An antibody Fv against a Micrococcus endonuclease domain-containing protein

The starting design was an antibody Fv that sat over the C-terminal tail of its target, an endonuclease domain-containing protein from Micrococcus. All structures and binding effects described here were computed rather than measured.

Target: MDLAAQAGPLEHLVALGDSMVRTAPTEARRRRLPPGVTDVAELRAAVEERGRVRGIRAAREALELVRPGADSPQESRLRARLVLDGIPEPAVNPCIRLATGQRLRVDLVWAEAKVAVEYDGDQHRTDRRQWREDRERDAALRAEGWEVIRVTADAFRPGHWELFVRQLRGLVAARTPPGRVPPSWI

Starting design: VH: EVKLVESGGGLVKPGGSLKLSCAASGFTLSNYAMSWVRQTPEKRLEWVVSINDPDNARYLDSVKGRFTVSRDNARNILYLQMTSLRSEDTAMYFCARYRLDKETLVYIMDVWGAGTSVTVSS VL: DVLMTQTPLSLPVSLGDQASISCRSSQTINPTYPYNTLDWFLQKPGQSPKLLIYKASNRESGVPDRFSGSGSGTDFTLKISRVEAEDLGVYYCFQSRKGSRTFGGGTKLEIK

Predicted complex (target, then binder):
Amino acid sequence: MDLAAQAGPLEHLVALGDSMVRTAPTEARRRRLPPGVTDVAELRAAVEERGRVRGIRAAREALELVRPGADSPQESRLRARLVLDGIPEPAVNPCIRLATGQRLRVDLVWAEAKVAVEYDGDQHRTDRRQWREDRERDAALRAEGWEVIRVTADAFRPGHWELFVRQLRGLVAARTPPGRVPPSWI
Amino acid sequence: EVKLVESGGGLVKPGGSLKLSCAASGFTLSNYAMSWVRQTPEKRLEWVVSINDPDNARYLDSVKGRFTVSRDNARNILYLQMTSLRSEDTAMYFCARYRLDKETLVYIMDVWGAGTSVTVSS
Amino acid sequence: DVLMTQTPLSLPVSLGDQASISCRSSQTINPTYPYNTLDWFLQKPGQSPKLLIYKASNRESGVPDRFSGSGSGTDFTLKISRVEAEDLGVYYCFQSRKGSRTFGGGTKLEIK
């Protein structure tokens, strides 16, 4: 509630909500302490209990987009902005099993379209080991028919964002089978 | 031509059972999410169930536990098994196919069958 | 659960008239959320429903341009600029979202 009263763009409220619903690391679980983390149902109940306070509409809107599983606020922000711009909702940090038996964790996935988006953080891409590992991951995915897009913080800049969204929308639309729905939509 | 044909309706007493069929032609049924929608004698339309995969179906609360949707992919037929029927289940039952509209990225019921009539009466 | 309320329940017209049908939802239908849509169907006598308009304002293929849809939030409108005999029947609005699908009660378009 106080978070909605401080209203930034909706994607930032979603990023905050996502951070609140993450499960604490293994340490909190081992200690049997509450992680200081809630789930989506508890967060919704808390918002509805507050009733008619300032920012309640923004909080309710953000709750429709809050999802567990995000590893960072940047990933949450990326997902939220994509969805708010009309891109179908992706899976968050799923593990993709390749035919080779290899398992890869990917930031955002449109499984029905075999499209993946990876967010490259602030870590410098001149690290030869990191660059090589990223290219090997991308190649493994592409060998099995995946389209992989890597984005950085530059994607959020005006002009850059619109081009990225147009590219992504086109890719997802062209590659989504016309009759299958995401399981969560049913 | 994409076409859906329902059958299996009839008159049944309360507590009875019926199994409706929806024969699909012009497309492969297992590639499409499907719905059953019913129209009451008062002409109200009510969504009953949608199915994507055998483990991925959602039912109207009032029919949950009494109705079961299923497919025979080899015969390209969608089924609705109805049990413990009540007078409130009296309706014309339609099957409908979902299609993704690629421009707007929504799923819409683009093809409907002609319906089959179910009457639950003592 | 989302309640869809249509008005009027019956709309008598003369051929060539403009017709306007209203649909109000109990909850906001936000078109930017994934898969949220507000659709319009026409059921002619003795037929099954046929899709006319999807996502508030998009005409399905083969639907004449005299049909137009508009609206946002909770209030949506279907307009027919010049009613023809083939337009007679019952019109239904329909909302679809994650886990929720609800029809309006219908509006019968009929000759005066």

Numbering is sequential along each chain. Antibody residues are marked heavy or light, and unmarked ones are the target's.

Much of the hold was on the tail's backbone, with hydrogen bonds from heavy Leu100 to Pro178, heavy Ala33 to Gly179, heavy Asn52 to Val181, and light Arg101 to Trp185 and Ile186. Heavy Tyr107 lay along this stretch, and heavy Asp53 paired with Arg180. To one side, CDR-L1 met the helices carrying Glu61 and Leu84. This design was the first reference, and each candidate was made from, and compared with, the best design so far.

Light T32D was expected to lower affinity. The CDR-L1 threonine had only grazed Val83, Leu84 and Gly86. A carboxylate may have been unwelcome near Asp85, but the candidate could not be placed reliably enough to tell.

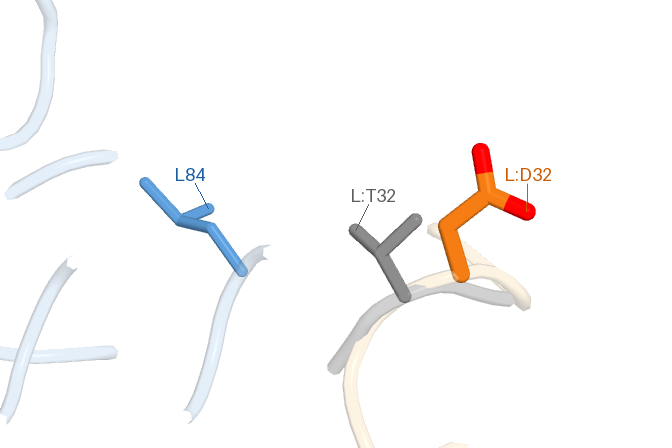
Light T32D beside Leu84, with the old side chain gray, the new one orange and the target blue. Each close-up shows one of several predicted models, with close polar atoms joined by dashes; some don't hold up in repeat predictions, and the text doesn't count them.

Predicted binding after heavy S30Y/L105D with light P34W deteriorated sharply. Heavy Ser30 had bonded to Arg180 through its backbone, light Pro34 had rested on Val83 and Glu89, and heavy Leu105 on Pro88, Arg169 and Ala173. No dependable pose emerged, though burying a charge and crowding the proline's site were both plausible costs.

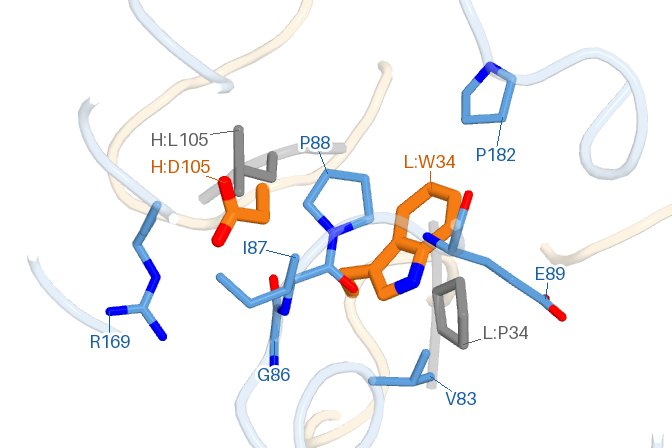
Light P34W and heavy L105D near Val83, Pro88, Glu89 and Arg169.

With heavy K102R, the complex was predicted to form more readily. The CDR-H3 lysine had packed against Ala173 and bonded to its backbone. Arginine gave up the packing but bonded to the backbones of both Ala173 and Thr176, probably because its guanidinium could span carbonyls exposed at the helix end. This became the reference.

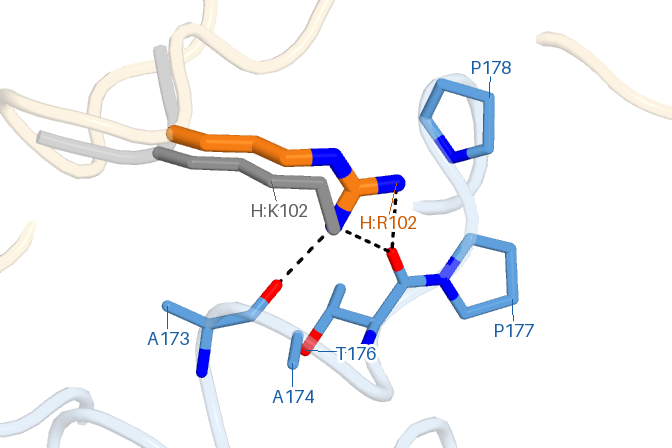
Heavy K102R beside Ala173, Ala174 and Thr176.

Heavy N52R/L105G/Y107H was expected to lower affinity greatly. It replaced the asparagine bonded to Val181, the leucine against Pro88, and the tyrosine spanning Arg180, Val181, Pro182 and Trp185. Lost nonpolar surface may have mattered, but the model was too uncertain to show new contacts.

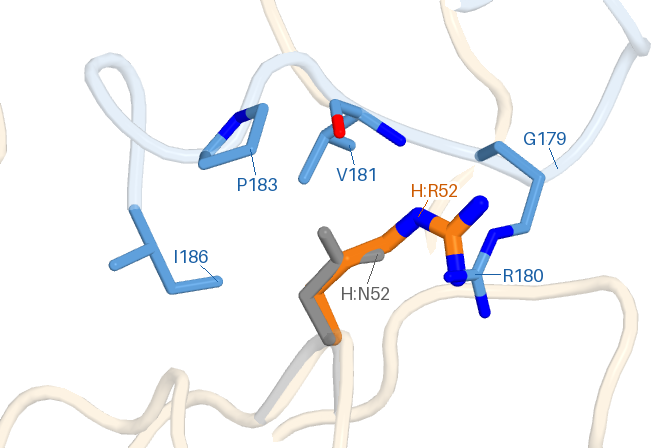
Heavy N52R, laid onto the earlier design's pose, near Arg180, Val181 and Ile186.

Modelled binding after heavy Y32L/Y98M with light S96I fell steeply. Heavy Tyr32 had covered Pro178 and Gly179, while heavy Tyr98 leaned on Trp185, which light Ser96 just brushed. Aliphatic chains may have been poor substitutes for flat rings, although no reliable structure supported that reading.

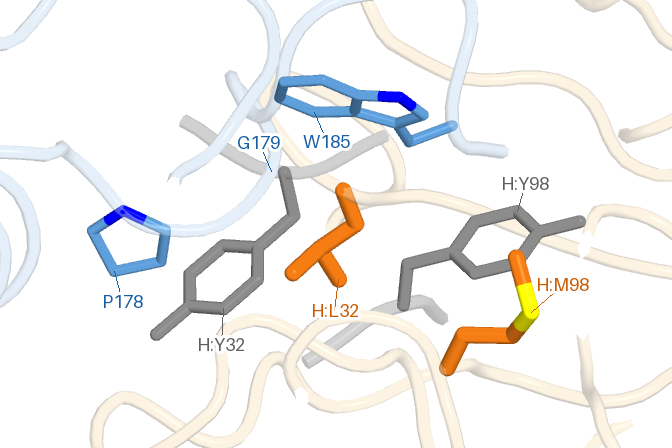
Heavy Y32L/Y98M with Pro178, Gly179 and Trp185.

With heavy Y32F/N56V and light S96H, the complex was predicted to form far less readily. Phenylalanine retained a ring, but valine lacked the amide of heavy Asn56, a residue that had bonded to the Pro183 backbone, and histidine added bulk near Trp185. The pose was unresolved, as was each change's share of the loss.

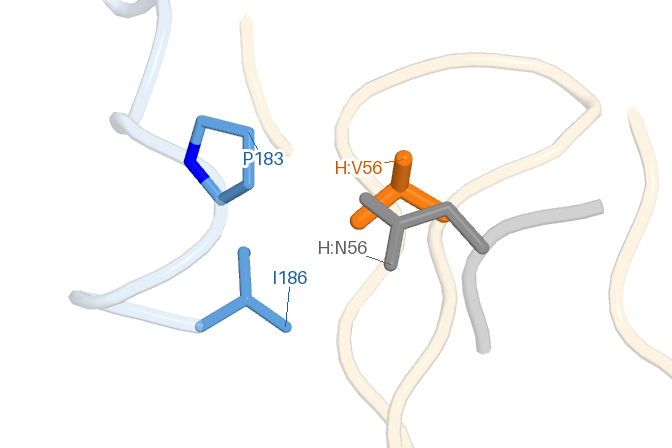
Heavy N56V beside Pro183 and Ile186.

Heavy N56Q/L100F with light P34A was expected to raise affinity. Heavy Phe100 kept the leucine's packing on Thr176 and Pro178 and its backbone bond, perhaps fitting the proline better with its aromatic face. Heavy Gln56 retained only packing on Pro183, and light Ala34 touched Pro88 where proline had by then also met Val83 and Ile87. Heavy Arg102 gained a bond to the Ala174 backbone, while Arg180 lost both a bond from heavy Asn52 and a like-charged neighbor, heavy Arg71. No one change could be credited, and all three entered the reference.

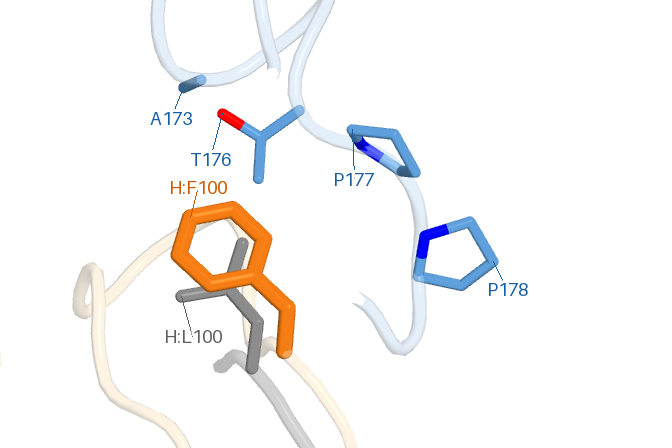
Heavy L100F beside Thr176, Pro177 and Pro178.

Computed binding after heavy N52E/Y107K with light Y33R deteriorated badly. All three put charges where neutral residues had packed: heavy Asn52 on Val181 and Ile186, heavy Tyr107 along the tail, and light Tyr33 on Leu84. Desolvating them was probably costly, though no trustworthy pose was found.

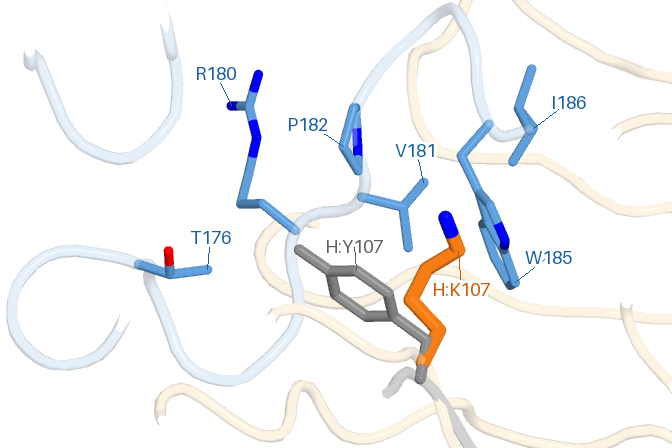
Heavy Y107K, laid onto the earlier design's pose, near Val181, Pro182 and Trp185.

With heavy A57T, the complex was predicted to form about as readily. The CDR-H2 alanine had made no steady contact, and threonine merely skimmed Ile186. A salt bridge appeared between light Arg97 and Glu64 without evident benefit, and the reference stood.

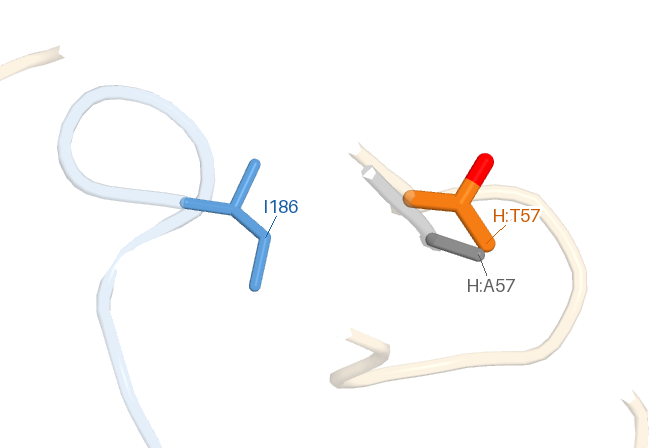
Heavy A57T beside Ile186.

Heavy R102N/Y107K with light T32Q was expected to cut affinity substantially. Heavy Asn102 still bonded to the backbone at Thr176, but no longer at Ala173 or Ala174. Heavy Lys107 touched Val181 and bonded to the Trp185 backbone, without the tyrosine's broad coverage, while light Gln32 reached Leu3. Heavy Phe100 also lost its bond to Pro178, and heavy Tyr98 left Trp185, suggesting a generally looser grip.

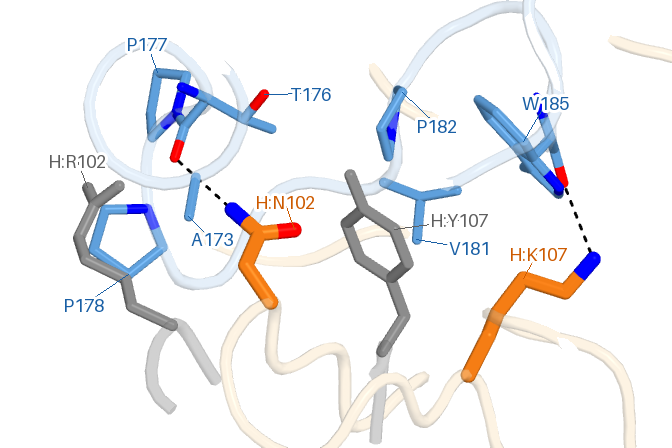
Heavy R102N/Y107K with Ala173, Thr176, Val181 and Trp185.

Predicted binding after heavy F100Y worsened greatly. The ring still lay on Thr176 and Pro178, but the backbone bond to Pro178 disappeared, as did one from the heavy Glu103 backbone to Arg169. Since leucine and phenylalanine had both kept the Pro178 bond, accommodating the hydroxyl may have shifted CDR-H3.

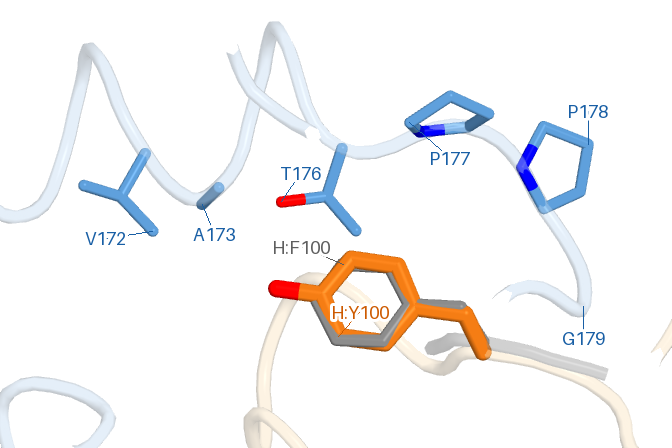
Heavy F100Y among Val172, Thr176 and Pro178.

With heavy Y32I/L105R and light Y33K, the complex was predicted to form much less readily. The rings against Pro178 and Leu84 were gone, and arginine replaced a leucine that had touched Arg169. Charge repulsion was a reasonable suspicion, but the candidate had no convincing placement.

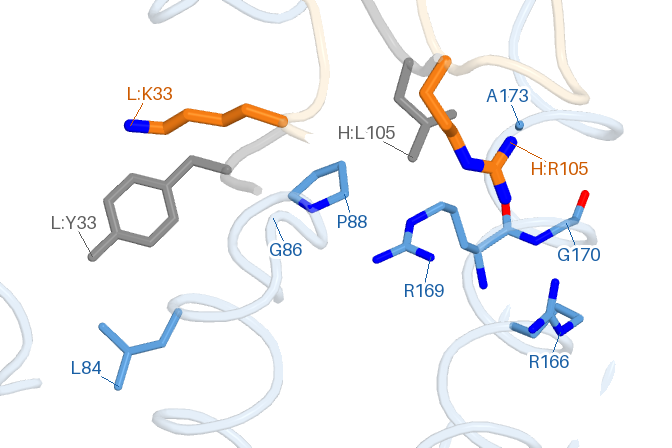
Heavy L105R and light Y33K near Leu84, Pro88 and Arg169.

Heavy Q56L/L105E with light T32D was expected to lower affinity severely. It altered the contact with Pro183, repeated the light-chain aspartate already disfavored alone, and yielded no settled pose. Candidates with either charge in place of heavy Leu105 had now fared poorly, suggesting a need for nonpolar packing, though other changes always accompanied them.

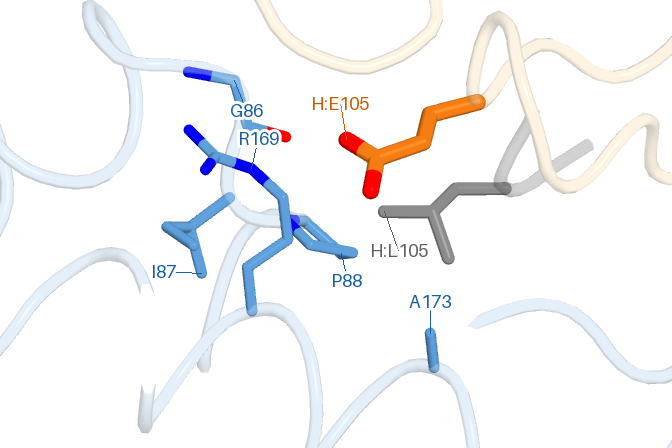
Heavy L105E near Pro88, Arg169 and Ala173.

Modelled binding after heavy S50W/Y98I/Y107R deteriorated. Heavy Trp50 added Val181 to the serine's contact with Ile186, but heavy Ile98 no longer reached Trp185. Heavy Arg107 kept the bond to the Arg180 backbone while packing only on Val181, and heavy Tyr32 and heavy Ala33 lost their hold on Gly179. The added bulk apparently did not make up for these losses.

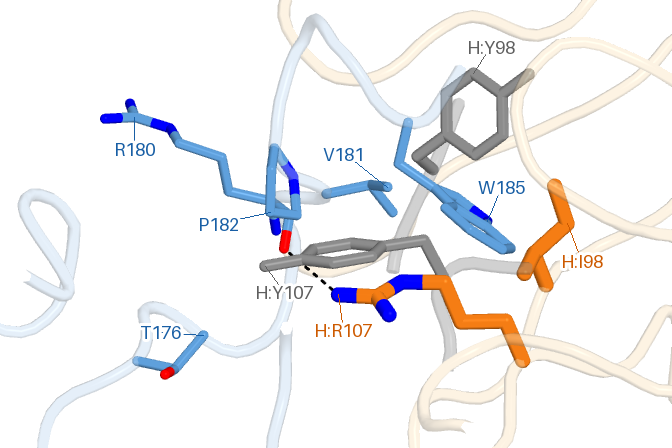
Heavy Y98I/Y107R with Arg180, Val181, Pro182 and Trp185.

With heavy R58K and light E60F/K98R, the complex was predicted to form more readily. Heavy Lys58 packed on Ile186 as arginine had, and light position 60 made no steady contact either way. In CDR-L3, light Arg98 stayed against Ser184, added a bond to its backbone, and traded packing on Trp185 for Arg67, despite the like charge. Light Tyr33 bonded to Glu61, and light Tyr35 moved from Pro88, Pro182 and Trp185 onto Leu65 and Val83. The arginine offered the most direct explanation but was never tested alone. All three changes were carried forward.

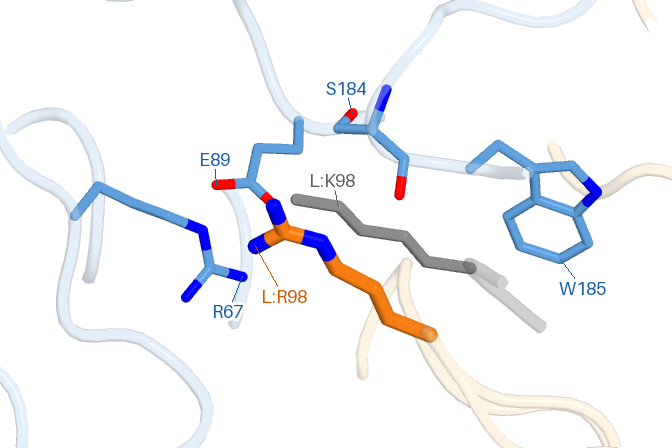
Light K98R near Arg67, Ser184 and Trp185.

Heavy D53N was expected to leave affinity about intact. The salt bridge to Arg180 dwindled to a glancing contact, while light Tyr33 picked up Leu65 and light Tyr35 regained Trp185. Either the bridge contributed little or that packing compensated, and the reference was kept.

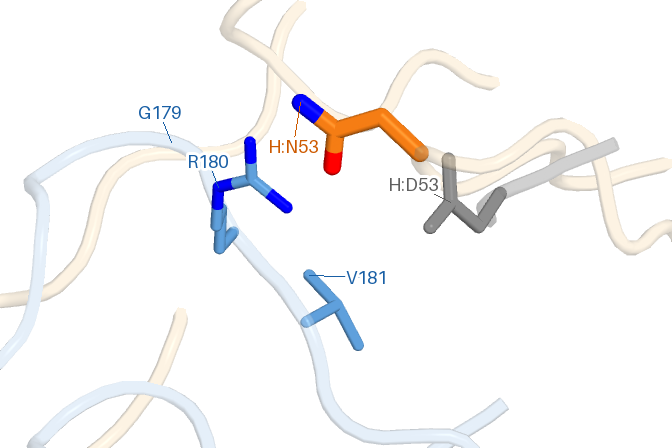
Heavy D53N beside Gly179, Arg180 and Val181.

The best design overall carried heavy N56Q/R58K/L100F/K102R and light P34A/E60F/K98R. It was predicted to bind far better than the start, with a confidently modelled interface.

Final design: VH: EVKLVESGGGLVKPGGSLKLSCAASGFTLSNYAMSWVRQTPEKRLEWVVSINDPDQAKYLDSVKGRFTVSRDNARNILYLQMTSLRSEDTAMYFCARYRFDRETLVYIMDVWGAGTSVTVSS VL: DVLMTQTPLSLPVSLGDQASISCRSSQTINPTYAYNTLDWFLQKPGQSPKLLIYKASNRFSGVPDRFSGSGSGTDFTLKISRVEAEDLGVYYCFQSRRGSRTFGGGTKLEIK

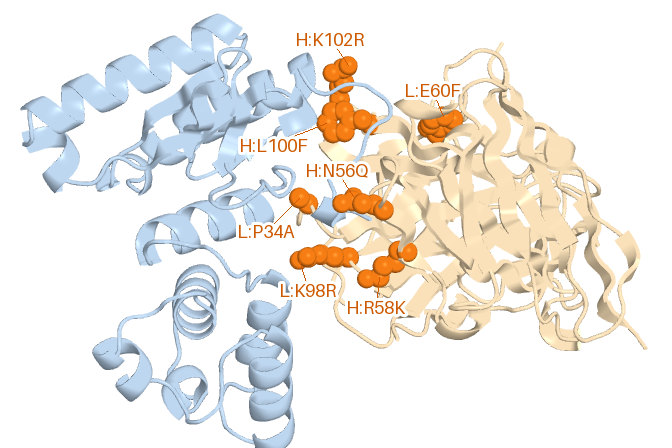
The final complex, with the target pale blue, the antibody pale orange and side chains differing from the start as orange spheres.

The predictions favored a binder that followed the target's exposed backbone from Ala173 to Ile186 while covering its nonpolar side chains. The clearest preferences were arginine at heavy 102, to bond around the helix end, and a nonpolar residue at heavy 100, where phenylalanine far outperformed tyrosine. Combined changes suggested keeping leucine at heavy 105 and tyrosines at heavy 32, heavy 107 and light 33, and using arginine at light 98. Heavy Ala33, heavy Asn52 and light Arg101 supplied further bonds to the tail's backbone, whereas heavy 53 and 57 tolerated modest changes. The predictions argued against aspartate at light 32, a ring hydroxyl at heavy 100 and, less directly, charged or smaller side chains at heavy 105 and 107.